The starting design was a helical minibinder of 91 residues, modelled against a bacterial plasmid stabilization system protein.

Target sequence: MLPLSLSRAAVRFLDTLPPRQFRQVARRIIMLMADPRPADAERLRGYEYSRVTVGEYRVIFDIRDDVLCVVAIGERNDDEVYRRLMRR

Starting binder sequence: EEEEEEEEEFFYLEELEEEAEDAAREVRKLLKRNDLDKETKKELKKLYEAVKSALELVKRLRRGGAGGDAIETLKSFVRFIARLVKEFLNE

Predicted complex (target, then binder):
Amino acid sequence: MLPLSLSRAAVRFLDTLPPRQFRQVARRIIMLMADPRPADAERLRGYEYSRVTVGEYRVIFDIRDDVLCVVAIGERNDDEVYRRLMRR
Amino acid sequence: EEEEEEEEEFFYLEELEEEAEDAAREVRKLLKRNDLDKETKKELKKLYEAVKSALELVKRLRRGGAGGDAIETLKSFVRFIARLVKEFLNE
């Protein structure tokens, strides 16, 4: 199981979630730590990042030095997650 | 100023190890309950693996020294674990 790194943006987004939604997203992140290349992960075109969908949310991540790096978390339907990556 | 930052870093790693050990203890207690459904028990076992990974990272950083990036990684990891354990306790 890989250790986890959360970006500041990912932490801020998780802090906005009510308990039920936090558990939903956190559960998927734990699963990614155990299986970092799940069958439903999509590689983002033009980037080295991968994406998984969790209900109404998306988790953007990569694997760096055997660490699961969650670079962004956001809502599925408005590309907000991509906009956060671009603003870095 | 440099000595103060090093003392805070050392104290902070000790606190993070204690948080991770406390989380491990709580998850072990939860795993001993007989009223857990199978899915919850599977989730708790995965959480326990995550806690052990956090403990290993803390111990490596305390033995071998750490850069600021490794400490931030550990901080986010331990805080995420602690919050998730609290959410399980509130169920």

The binder's third helix lay across the target's N-terminal strand and two of its helices. Binder Phe77, Phe80 and Leu84 met a largely hydrophobic surface, with Arg83, Glu87 and Glu91 making polar contacts nearby. The binder's second helix reached target Met1 and Arg27. All structures and binding outcomes here were computed rather than measured. Each variant was built from the best design so far, called the incumbent.

## Position 80

The first variant changed binder phenylalanine 80 to tryptophan. The phenylalanine had packed among target Leu4, Leu6, Phe22, Ala26, Ile29 and Ile30. Predicted binding after the change was greatly reduced. The complex could not be modelled reliably, suggesting that the larger indole did not fit this hydrophobic pocket. The starting design stayed.

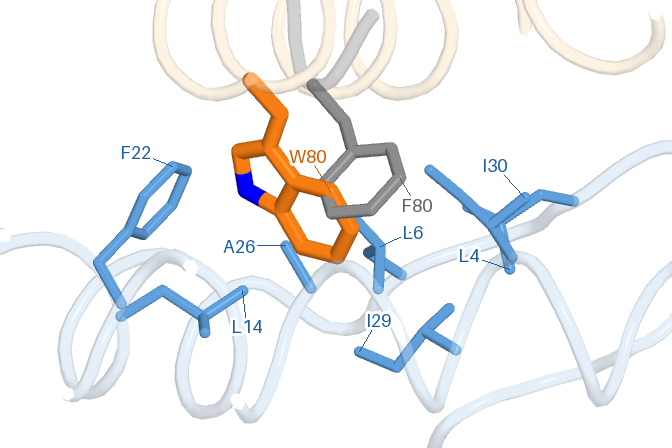
Binder phenylalanine 80 to tryptophan, with the old side chain gray, the new one orange, and target residues including Leu6, Phe22 and Ile30 blue. In every panel, a dashed line is a polar contact in that particular model; some don't hold up in repeat predictions, and the text doesn't count them.

## Position 50

Binder alanine 50, in the second helix and just grazing target Met1, Ile30 and Met33, became tryptophan. Predicted affinity was far lower than the incumbent's. No dependable binding arrangement emerged, probably because the gap was too narrow for so bulky a ring. Alanine was retained.

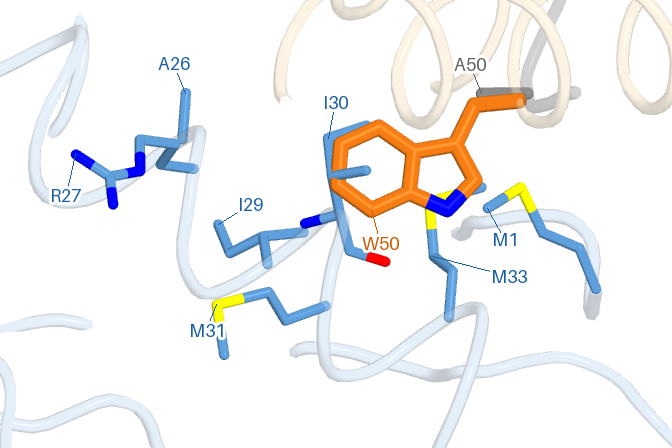
Alanine 50 to tryptophan, overlaid on the earlier pose near target Met1, Ile30 and Met33.

## Position 53

One turn along, binder serine 53, which only brushed target Met1, was changed to valine. The computed binding outlook was strongly positive, and this variant became the incumbent. Valine packed against target Met1 and Pro3, while binder Glu72 gained a salt bridge to target Arg8. A small hydrocarbon branch likely suited these nonpolar neighbours better than a hydroxyl.

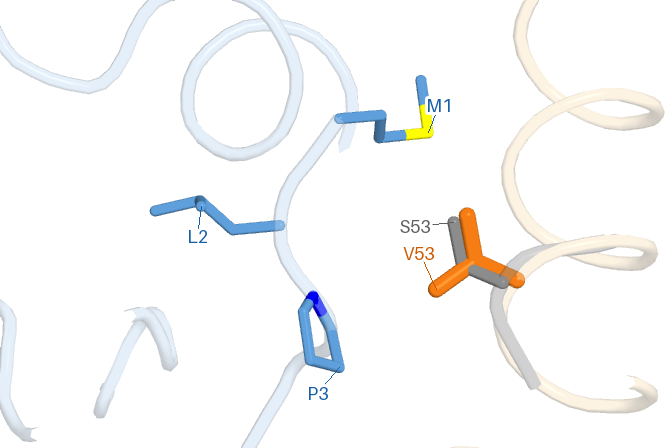
Serine 53 to valine, beside target Met1, Leu2 and Pro3.

## Position 83

The next change was binder arginine 83 to histidine. Arginine had hydrogen-bonded to the backbone of target Leu14 and Leu17, formed a salt bridge with Asp15 and packed on Phe22. Set against the incumbent, the variant was predicted to bind far worse, and was dropped. Its placement was uncertain. Histidine, shorter and mostly neutral, presumably could not replace arginine's reach to the backbone carbonyls.

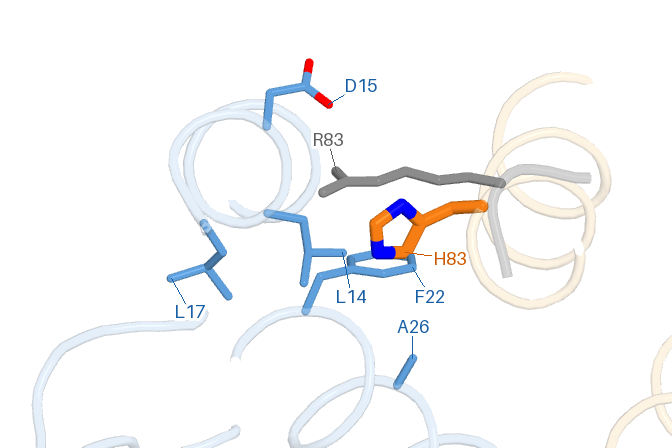
Arginine 83 to histidine, overlaid on the earlier pose near target Leu14, Asp15, Leu17 and Phe22.

## Position 84

Binder leucine 84, resting on target Phe22, Arg23, Ala26 and Ile30, became glutamate. Modelled binding fell sharply, so leucine stayed. No trustworthy complex resulted. Despite the arginine nearby, the patch was mostly nonpolar, and burying a carboxylate there was probably costly.

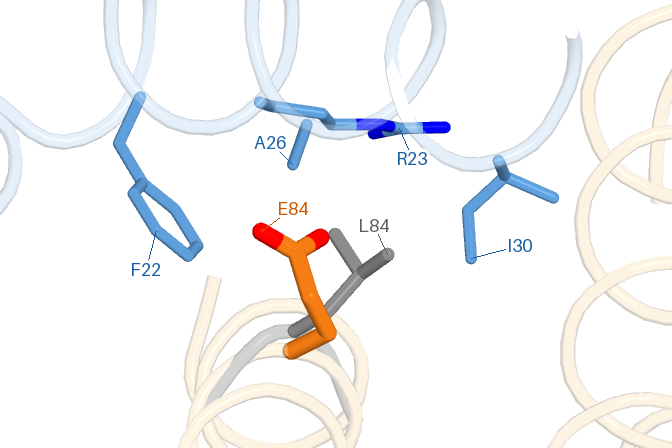
Leucine 84 to glutamate, overlaid on the earlier pose near target Phe22, Arg23, Ala26 and Ile30.

## Position 76

This variant changed binder serine 76 to asparagine. Serine had packed on target Leu6 and hydrogen-bonded to its backbone. Predicted affinity was higher than the incumbent's, and the change was carried forward. Asparagine packed on target Val11 instead, and binder Phe80 gained contact with target Leu14. The added packing may have outweighed the lost hydrogen bond.

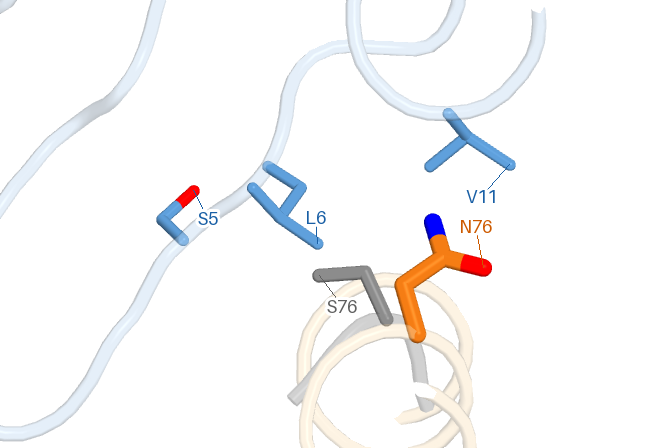
Serine 76 to asparagine, beside target Ser5, Leu6 and Val11.

## Position 77

Binder phenylalanine 77, which covered target Pro3, Leu4 and Met33, was changed to leucine. The predicted outlook for binding was strongly negative, and phenylalanine stayed. Leucine held only target Leu4, although binder Arg79 gained a salt bridge to target Asp15. Its short, branched shape may have fitted this surface poorly.

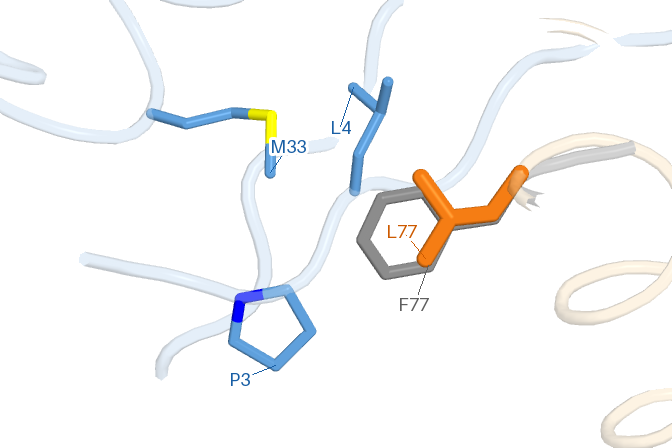
Phenylalanine 77 to leucine, beside target Pro3, Leu4 and Met33.

## Positions 83 and 91

Binder arginine 83 became leucine, and glutamate 91 became glutamine. The arginine had bonded to the backbone of target Leu14 and Leu17 and packed on Phe22; the terminal glutamate had paired with target Arg23 and Arg27. Compared with the incumbent, computed binding was far inferior, and neither change was kept. The binder found no reliable position. Leucine's inability to donate side-chain hydrogen bonds would fit the histidine result, but the two changes were not separated.

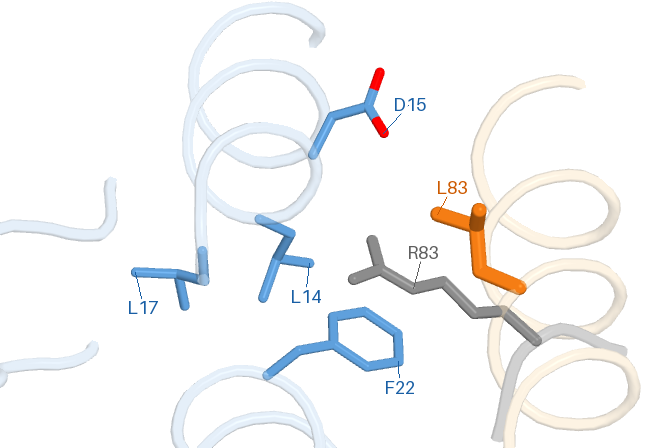
Arginine 83 to leucine, near target Leu14, Asp15, Leu17 and Phe22.

## Position 73

Binder threonine 73, packed against target Ser5, was changed to aspartate. Predicted binding was essentially unchanged, and the incumbent stood. Aspartate only skimmed target Leu4 and Ser5, and binder Glu91 stopped packing on target Arg23. The threonine's contact apparently contributed little.

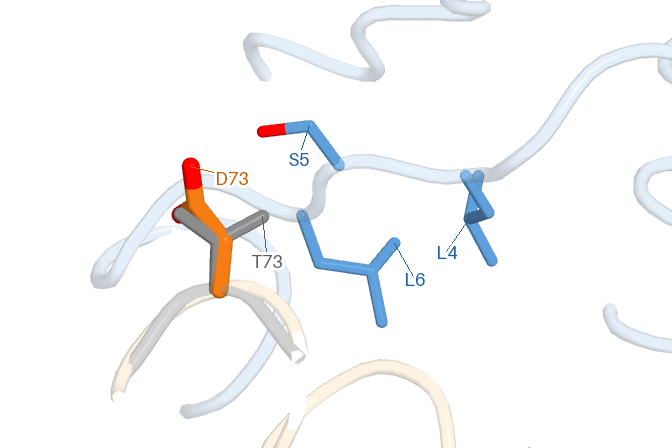
Threonine 73 to aspartate, beside target Leu4, Ser5 and Leu6.

## Position 77 again

Here binder phenylalanine 77, on target Pro3, Leu4 and Met33, became methionine. Expected affinity was similar to the incumbent's, so phenylalanine remained. Methionine packed only on target Leu4, just as leucine had, so the contacts did not explain their different outcomes. A flexible, unbranched chain may have been easier to accommodate.

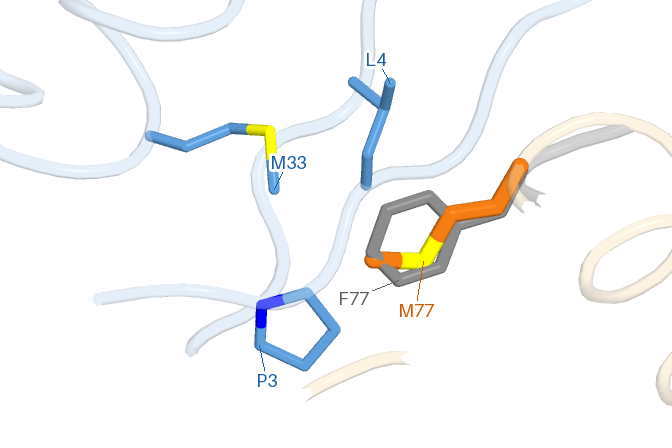
Phenylalanine 77 to methionine, beside target Pro3, Leu4 and Met33.

## Position 91

Binder glutamate 91, which packed on target Arg23 and formed salt bridges with it and Arg27, was changed to tryptophan. The computed binding outlook was neutral, and the change was not adopted. Tryptophan made only glancing contact with target Arg23. Salt bridges from a mobile, exposed chain end were probably worth little.

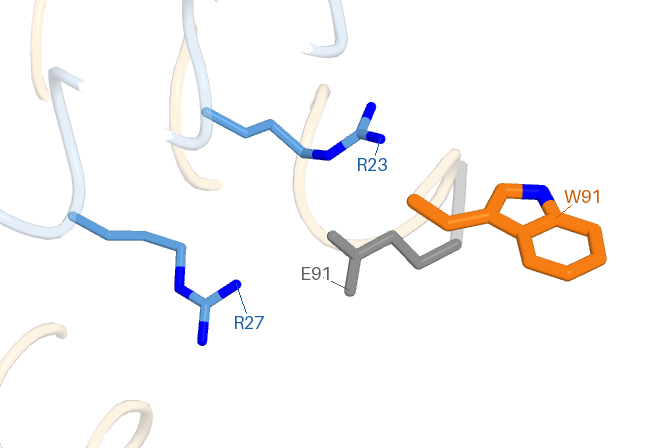
Glutamate 91 to tryptophan, near target Arg23 and Arg27.

## Position 43

In the second helix, binder glutamate 43, salt-bridged to target Arg27, became asparagine. Against the incumbent, predicted binding was inferior, and glutamate stayed. The shorter, neutral amide made no lasting target contact, suggesting that this charge pair did matter.

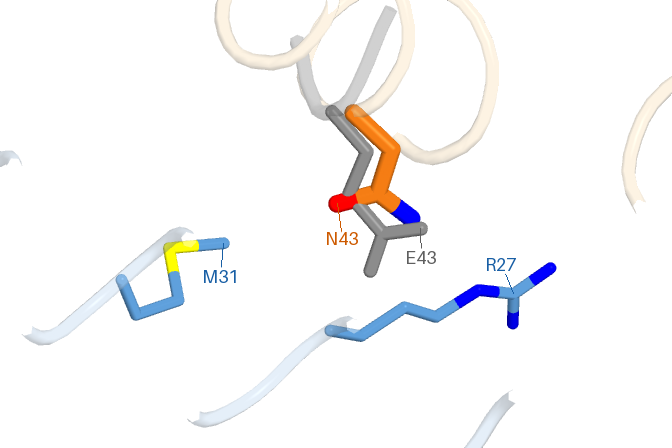
Glutamate 43 to asparagine, near target Arg27 and Met31.

## Positions 43 and 84

This variant combined binder glutamate 43 to aspartate with leucine 84 to phenylalanine. The glutamate had paired with target Arg27, and the leucine had packed on target Phe22, Ala26 and Ile30. Predicted binding improved, and both changes entered the incumbent.

Aspartate kept the salt bridge and also packed on target Arg27. Phenylalanine kept leucine's contacts and added target Arg23 and Arg27, while binder Glu91 lost hold of target Arg23. Broader packing with the charge preserved could explain the gain, though neither change was tested alone.

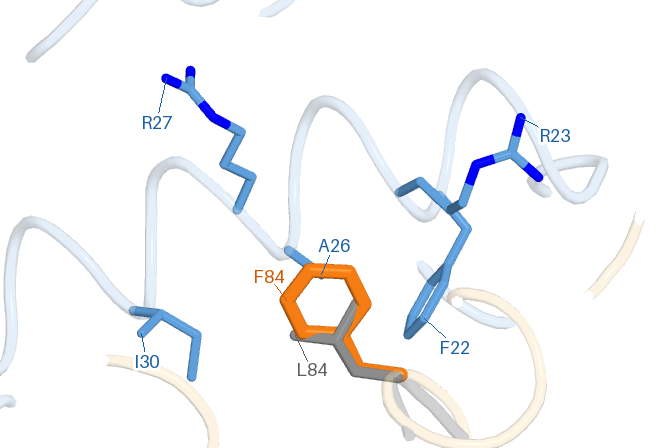
Leucine 84 to phenylalanine, among target Phe22, Arg23, Ala26, Arg27 and Ile30.

## Positions 8 and 77

Binder glutamate 8 became arginine, and phenylalanine 77 became methionine. The glutamate, in the first helix, had no stable target contact; the phenylalanine lay on target Pro3, Leu4 and Met33. Modelled affinity was about level with the incumbent's, and neither change was kept. The arginine did not engage the target either, while methionine held target Pro3 and Leu4, again appearing an adequate substitute.

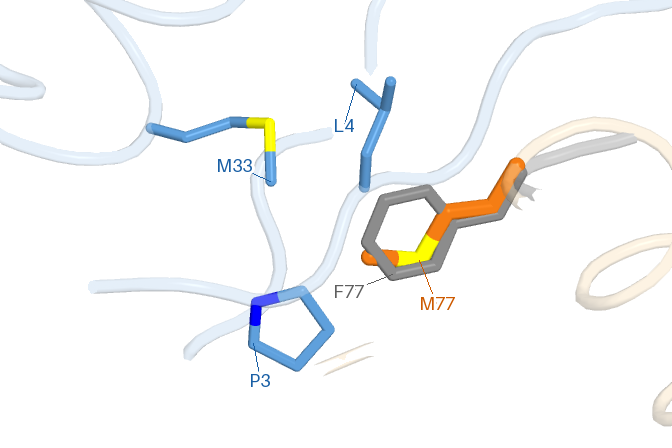
Phenylalanine 77 to methionine, with target Pro3, Leu4 and Met33.

## Positions 72 and 87

The changes were binder glutamate 72 to leucine and glutamate 87 to proline. The former had paired with target Arg8, and the latter had packed on target Pro19 and Arg23. The predicted binding outlook was strongly negative, leaving the incumbent in place.

Neither new residue held the target, although binder Arg83 regained its salt bridge to target Asp15 and binder Phe88 packed on target Arg23. Leucine removed a charge pair and proline may have distorted the third helix, but their shares of the loss were unknown.

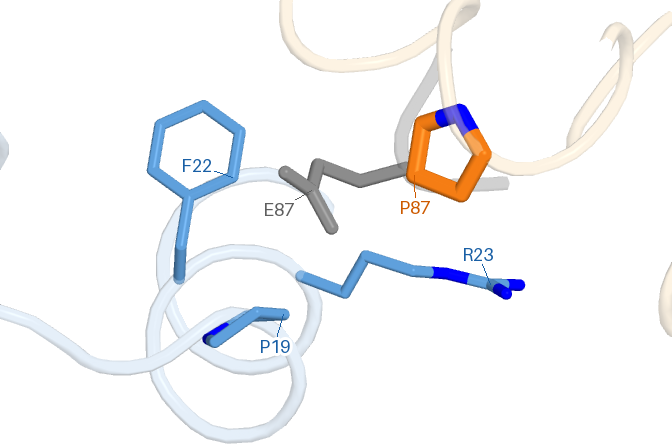
Glutamate 87 to proline, near target Pro19, Phe22 and Arg23.

## Positions 46 and 61

Binder lysine 46, lightly touching target Met1, Ile30 and Ala34, became leucine, and leucine 61, with no persistent target contact, became histidine. Set beside the incumbent, the variant was indistinguishable in predicted binding and was not adopted. The new leucine brushed the same target residues and Met31, and histidine stayed clear. Binder Ala50 gained packing on target Ile30, while binder Glu87 lost packing on target Arg23. Both changed sites seemed peripheral.

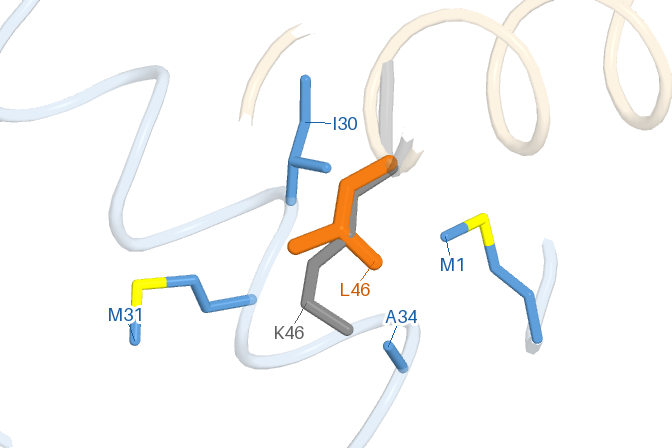
Lysine 46 to leucine, near target Met1, Ile30, Met31 and Ala34.

## Position 91 again

Binder glutamate 91, by now without a consistent target contact, was changed to serine. Computed binding was about the same, and glutamate stayed. Serine merely grazed target Arg23, in keeping with a chain end that contributed little.

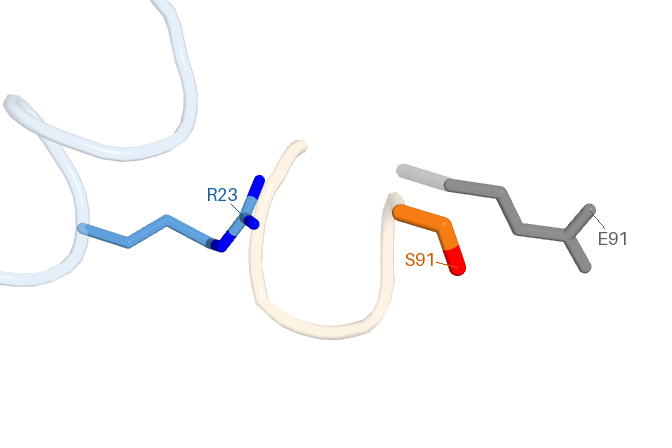
Glutamate 91 to serine, near target Arg23.

## The resulting design

The best design carried four changes: glutamate 43 to aspartate, serine 53 to valine, serine 76 to asparagine and leucine 84 to phenylalanine. It was predicted to bind far better than the start, with a confidently modelled interface.

Final binder sequence: EEEEEEEEEFFYLEELEEEAEDAAREVRKLLKRNDLDKETKKDLKKLYEAVKVALELVKRLRRGGAGGDAIETLKNFVRFIARFVKEFLNE

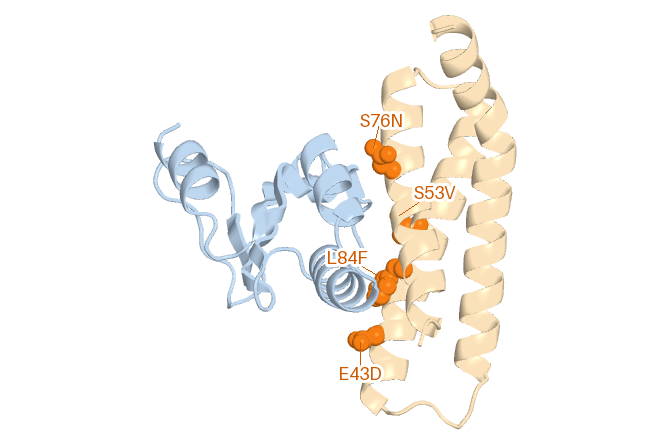
The final complex, with the target pale blue, the binder pale orange and side chains differing from the start as orange spheres.

## What the target wants

The predictions favored a helix presenting well-fitted hydrophobic side chains to the surface between the target's N-terminal strand and its Phe22 to Met33 stretch. On the binder, that meant phenylalanine at 80, phenylalanine or methionine at 77, and a nonpolar residue at 84, where phenylalanine was part of an improved pair. Valine at 53 extended the packing to target Pro3, and asparagine at 76 reached target Val11.

Around this core, the models favored binder Arg83 against the backbone of target Leu14 and Leu17, and an acid at binder position 43 facing target Arg27. Binder Glu72 and Glu87, facing target Arg8 and Arg23, seemed worth preserving, though they were only changed together. Binder positions 8, 46, 61, 73 and 91 tolerated the substitutions tried.

The predictions argued against tryptophan at binder position 50 or 80, leucine at 77, glutamate at 84, asparagine at 43 and replacing Arg83, and less certainly against proline within the third helix.